Q: What is the starting design, and how does it sit on its target, transcription initiation factor IIE subunit alpha from Nitrososphaerota?

Target: MIDKYEDPFVKISYMIGGDEYLKVARSLLKSQDGTDEEIASSTGLRINMVRKVLYDLFGKALITGVRVKDERKGWFVYRWRSRRDEVENFIENQKKRLVKDFNRD

Binder: PEEILKEIKELLEELAKSEDPEEQRKIIQRIIKKIREGAKKSKDSKKFLAKVKKAIINLAPKLLQYVFFVLMSGLQEVEAAQ

Predicted structure:
Amino acid sequence: MIDKYEDPFVKISYMIGGDEYLKVARSLLKSQDGTDEEIASSTGLRINMVRKVLYDLFGKALITGVRVKDERKGWFVYRWRSRRDEVENFIENQKKRLVKDFNRD
Amino acid sequence: PEEILKEIKELLEELAKSEDPEEQRKIIQRIIKKIREGAKKSKDSKKFLAKVKKAIINLAPKLLQYVFFVLMSGLQEVEAAQ
């Protein structure tokens, strides 16, 4: 259940897609970053659901991903990270631009 | 389409008063559904969506920042689907 005092990143994610988005967002804040497999293990969600959530949040610029080598396999995996530190400033700047453009028109 | 726009404005006022994230999400979902419906039924969907954008911006000072972001993101998705 989501709390009204929850981190804005978690609230935004929840409002986009509900409980699955909530679980993924909380996992990212708790772990600082994570792979899709780590997040699936942490949340209990199926991997395809986790990937859907991550790509949607990435497309909305709410998370970022860095390719890193998997130390055991030597191939690249994405480690996903919340952009919570940036999201409030981004939203405020977007709001200011839209209000300014509306008033000019 | 004018009745749908009126319903959207009423939902936006309701959303501005809400502090409960579960309630906020439900209202946002209803708004986005109505936006899609109005755009589908309108002869000029771009004009309808511009009116919706105007309504959201008019209420922006009363909307929590993350609520505003989610609404604009949803509107953008409907715009792209046209």

A: It is an 82-residue helical minibinder. Its fourth helix lays Tyr66, Phe68, Phe69 and Val70 against a largely hydrophobic target surface that includes Ile12, Met15, Ile91 and Leu98. Its second helix meets target Tyr14 and Met15, and its third reaches Val99 and Phe102. All structures and outcomes here come from computational prediction, not measurement.

Q: The first mutant has arginine in place of Glu19, Ile28 and Tyr66, and leucine in place of Phe68. Tyr66 touches target Lys11, Ile12 and Met15, Phe68 touches Lys95 and Leu98, and the others only graze the target. What happens?

A: Predicted affinity drops sharply, and no reliable pose emerges. Charge on a hydrophobic patch may be responsible, but the replacements cannot be separated.

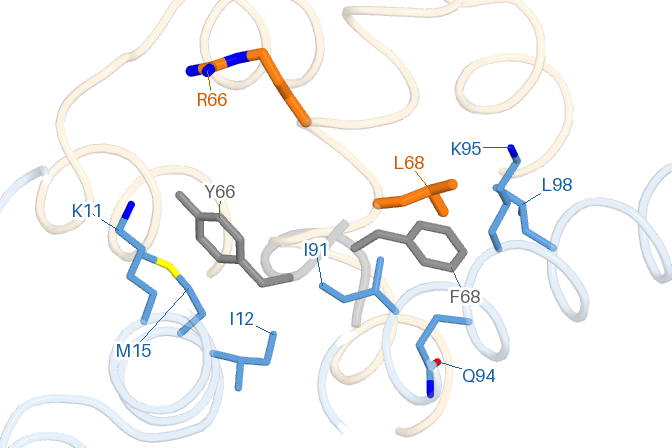
Replacements at binder 66 and 68 near target Ile12, Met15 and Leu98, with old side chains gray, new ones orange and target residues blue. Each close-up shows one of several predicted models, with close polar atoms joined by dashes; some don't hold up in repeat predictions, and the text doesn't count them.

Q: What about just alanine in place of Tyr66?

A: It underperforms the start in silico. Alanine reaches only target Ile12, suggesting that coverage of Lys11 and Met15 matters.

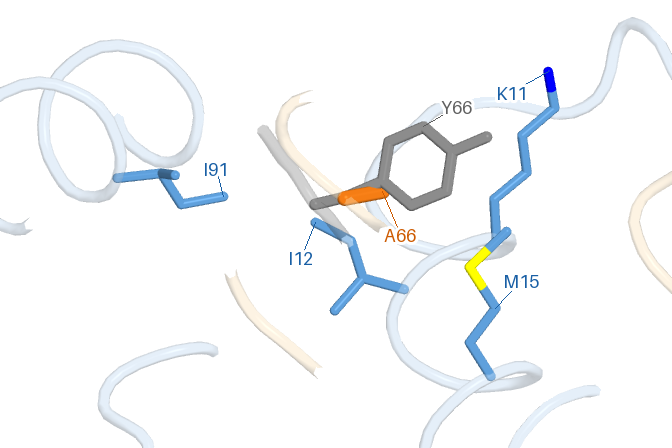
Alanine in place of Tyr66, near target Lys11, Ile12 and Met15.

Q: And valine in place of Ile57, which touches target Val99 and Phe102, with leucine in place of Ala60, whose backbone hydrogen-bonds to target Lys95?

A: Predicted affinity increases, making this the current lead. Val57 meets target Leu98, Leu60 rests against Lys95, and binder Phe68 gains target Gln94. The helices may settle together better, though neither replacement can take sole credit.

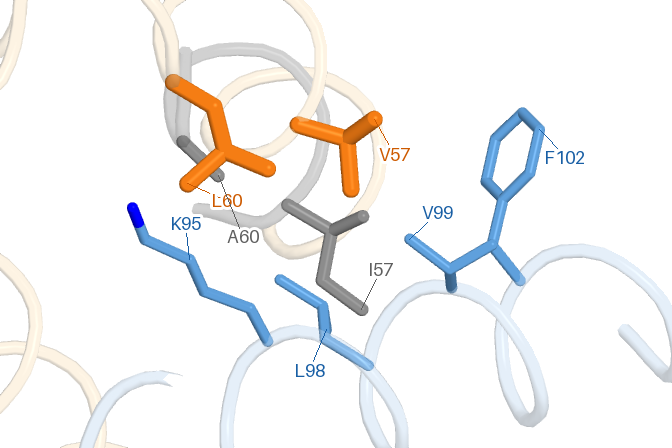
Valine at binder 57 and leucine at 60, near target Lys95, Leu98, Val99 and Phe102.

Q: Binder Gln65 now lies against target Ile91. How does serine in place of Gln65 fare?

A: It is predicted to be beneficial and is carried forward. Serine keeps that contact and hydrogen-bonds to target Lys95, so a short polar group seems to suit this spot.

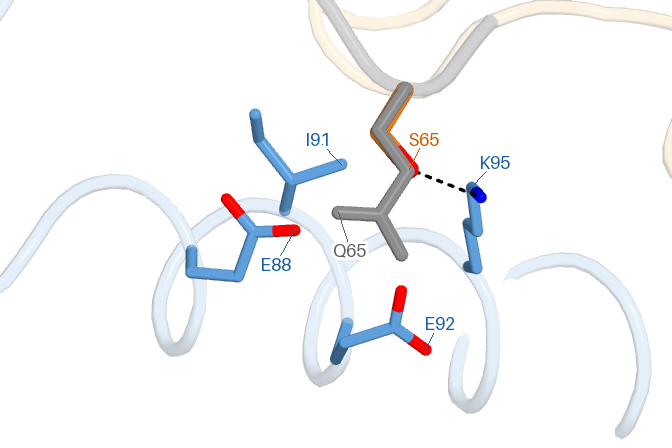
Serine in place of Gln65, near target Ile91, Glu92 and Lys95.

Q: Next come histidine in place of Arg25, alanine in place of Ser45 and Leu60, and methionine in place of Tyr66. Arg25 hydrogen-bonds to the target's Tyr14 backbone, Ser45 has no stable contact, Leu60 touches Lys95, and Tyr66 covers Lys11, Ile12 and Met15.

A: This mutant outperforms the current lead in silico and succeeds it. His25 hydrogen-bonds to the backbone of target Tyr14 and Met15, Met66 additionally reaches Pro8, and Ala60 regains its bond to Lys95. Ala45 stays clear of the target. A closer fit at 25 and 66 is plausible, but their shares are unknown.

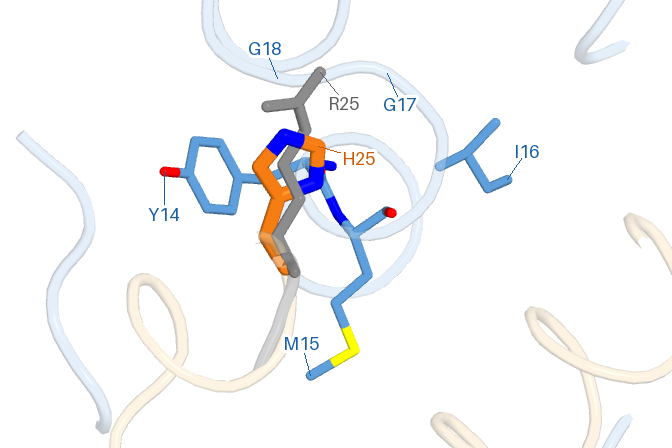
Histidine in place of Arg25, beside target Tyr14 through Gly18.

Q: What of glutamate in place of Phe69, which nestles among target Ile12, Lys60, Leu62, Phe90 and Ile91, with tyrosine in place of Met72, which touches Leu98?

A: A much weaker binder is expected, with no dependable pose. Burying a carboxylate in that greasy pocket is probably costly, though tyrosine may contribute.

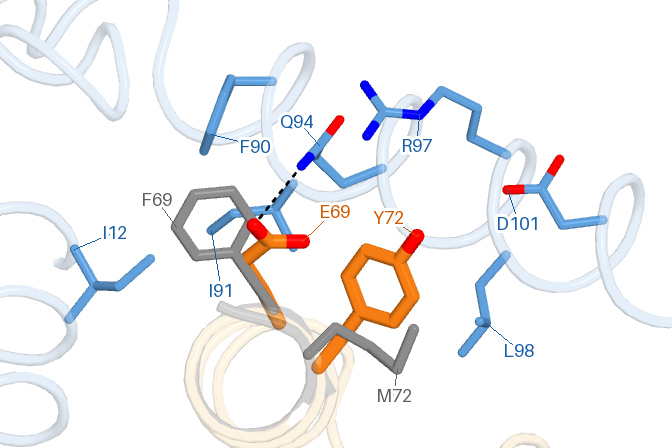
Glutamate at binder 69 and tyrosine at 72, near target Ile12, Phe90, Ile91 and Leu98.

Q: Consider serine in place of Pro21, alanine in place of Lys53, lysine in place of Met66 and glutamate in place of Phe68. On the target, Pro21 touches Ile2 and Lys4, Lys53 touches Phe102, Met66 covers the Ile12 patch, and Phe68 meets Lys95, Leu98 and Val99.

A: The set is predicted to be strongly deleterious, and its placement is uncertain. Charges at the hydrophobic positions 66 and 68 are the likeliest cause.

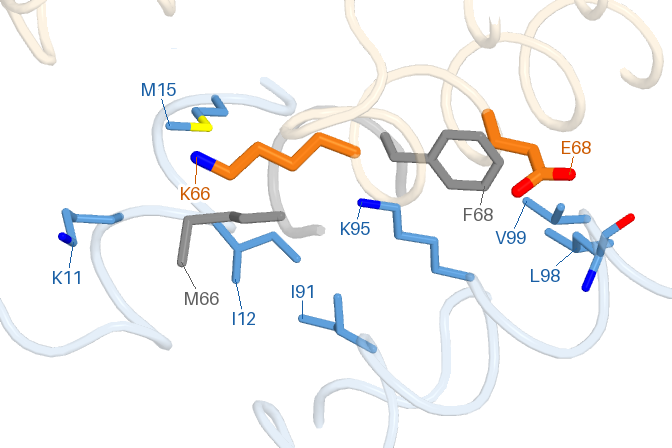
Lysine at binder 66 and glutamate at 68, overlaid on the earlier pose near target Ile12, Met15 and Leu98.

Q: And leucine in place of Gln29, which brushes target Met15 and Ile16, with aspartate in place of the pocket residue Phe69?

A: Predicted affinity is far lower, again without a trustworthy pose. This fits a pocket that rejects acids, although Leu29 is not assessed alone.

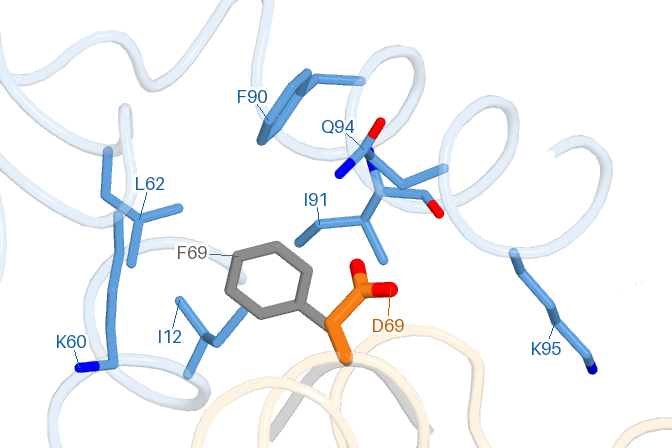
Aspartate in place of Phe69, overlaid on the earlier pose near target Ile12, Leu62 and Phe90.

Q: Binder Val70 touches target Ile12, Met15 and Ile16. What does leucine in place of Val70 do?

A: Predicted affinity decreases steeply. Leucine keeps the same partners, but binder Pro21, His25 and Val67 lose target Lys4, Gly18 and Met15, respectively. The extra bulk may nudge the binder out of position.

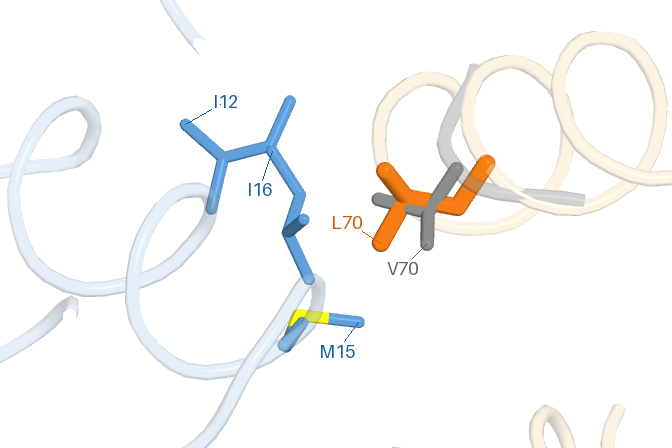
Leucine in place of Val70, near target Ile12, Met15 and Ile16.

Q: How about glutamine in place of Leu63, whose backbone bonds to target Lys95, and leucine in place of Met66, which spans Pro8, Lys11, Ile12 and Met15?

A: The pair underperforms badly in silico. The backbone bond survives, but Leu66 misses target Pro8 and Lys11, and binder Phe68 loses target Val99. Branched leucine may lack methionine's reach, though Gln63 could also matter.

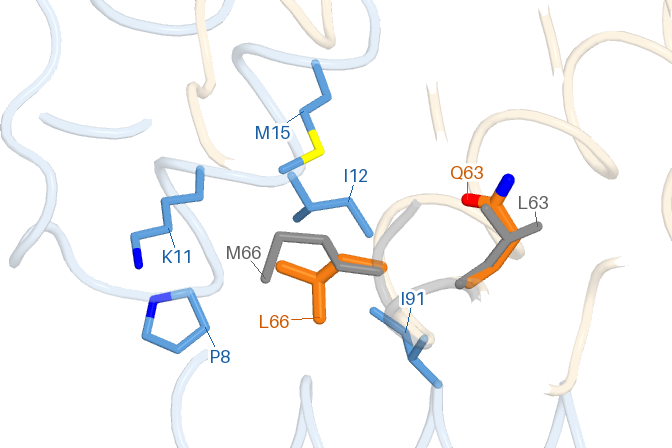
Leucine at binder 66 and glutamine at 63, with target Pro8, Lys11, Ile12 and Met15.

Q: Take valine in place of Ile28, phenylalanine in place of Leu63, tyrosine in place of Met72 and lysine in place of Glu77. The first three contact target Met15 (faintly), Lys95 and Leu98, respectively. Glu77 forms a salt bridge with target Lys60, close to the like-charged Asp56.

A: Predicted affinity falls a long way. Lys77 gives up the salt bridge and only skims Asp56, while the others keep their partners. The lost charge pair may contribute, but nothing isolates it.

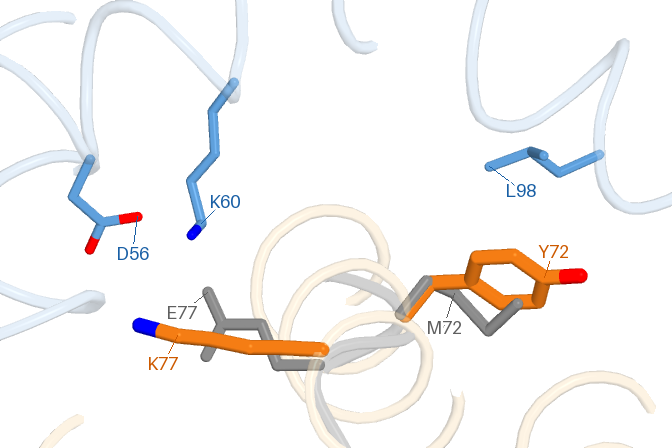
Lysine at binder 77 and tyrosine at 72, near target Asp56, Lys60 and Leu98.

Q: What about tyrosine in place of Pro21 and Ile28, asparagine in place of Lys54 and glutamine in place of Leu63? In order, the old residues touch target Ile2 and Lys4, Met15 (faintly), Phe102 and Lys95.

A: This is expected to be a far weaker binder. Tyr21 hydrogen-bonds to target Lys11, but positions 54 and 63 disengage, and binder Met66 and Phe69 lose target Pro8 and Lys60. Those losses apparently outweigh the new bond.

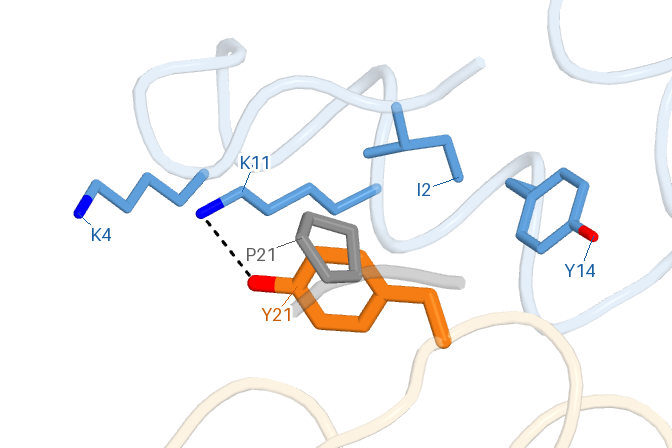
Tyrosine in place of Pro21, near target Ile2, Lys4, Lys11 and Tyr14.

Q: And valine in place of His25, which bonds to the backbone of target Tyr14 and Met15?

A: It is predicted to be deleterious. Valine still touches both but loses the hydrogen bonds, along with target Gly17 and Gly18. This helix end seems to favor a hydrogen-bond donor.

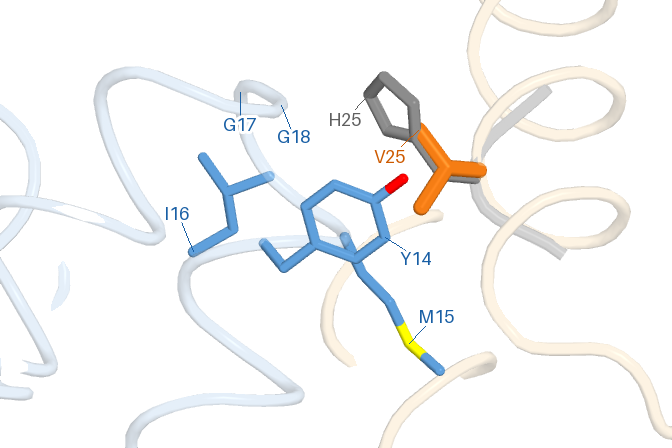
Valine in place of His25, beside target Tyr14 through Gly18.

Q: Suppose we put alanine in place of Glu22, arginine in place of His25, leucine in place of Ala60 and tyrosine in place of Phe69. Glu22 touches target Ile2 and Tyr14, His25 bonds to the helix end, Ala60 bonds to Lys95, and Phe69 fills the pocket.

A: Predicted affinity is lower. Arg25 still bonds to the target backbone, and Tyr69 stays in the pocket, bonding to the backbone of target Lys60. However, Ala22 hardly reaches its partners, and binder 60 and 63 lose their bonds to target Lys95. The contacts do not single out a cause.

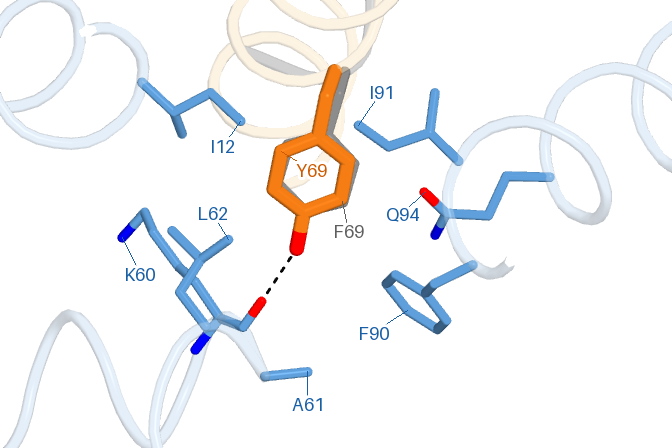
Tyrosine in place of Phe69, among target Ile12, Lys60, Leu62, Phe90 and Ile91.

Q: What does leucine in place of Phe69 do alone in that pocket?

A: Predicted affinity decreases greatly. Leucine touches target Ile91 and Gln94 but misses Ile12, Lys60, Leu62 and Phe90. Hydrophobicity without the ring's size and shape appears insufficient.

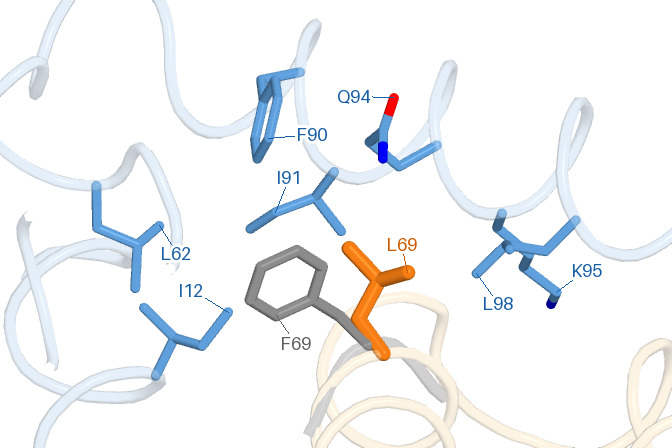
Leucine in place of Phe69, near target Ile12, Phe90, Ile91 and Gln94.

Q: And threonine in place of Met66, which stretches from target Pro8 to Met15?

A: It underperforms in silico. Like alanine, threonine reaches only target Ile12 and is probably too short.

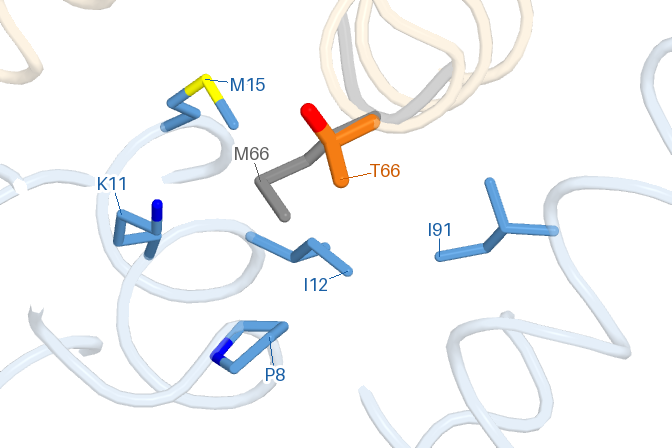
Threonine in place of Met66, near target Pro8, Lys11, Ile12 and Met15.

Q: Which design is best overall?

A: The lead carrying His25, Ala45, Val57, Ser65 and Met66 has far higher predicted affinity than the start and a confidently modelled interface. In its final model, Ser65 hydrogen-bonds to target Glu92 instead of Lys95, so that partner is uncertain.

Final design: PEEILKEIKELLEELAKSEDPEEQHKIIQRIIKKIREGAKKSKDAKKFLAKVKKAIVNLAPKLLSMVFFVLMSGLQEVEAAQ

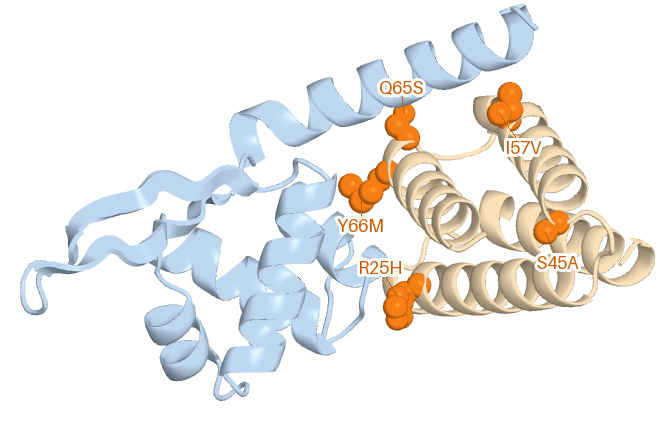
The final complex, with the target pale blue, the binder pale orange and side chains that differ from the start as orange spheres.

Q: What does this target want from a binder?

A: The predictions favor a closely fitted hydrophobic fourth helix: phenylalanine at 69 in the target's Ile12, Leu62 and Phe90 pocket, a long uncharged side chain such as methionine at 66, and compact valine at 70. Around that core they favor a hydrogen-bond donor such as histidine at 25 and small, polar serine at 65. Phe68 against target Leu98 and Glu77 beside target Lys60 look worth keeping, though both change only alongside other replacements. The predictions disfavor charges at 66, 68 or 69, short side chains at 66, and leucine at 69 or 70.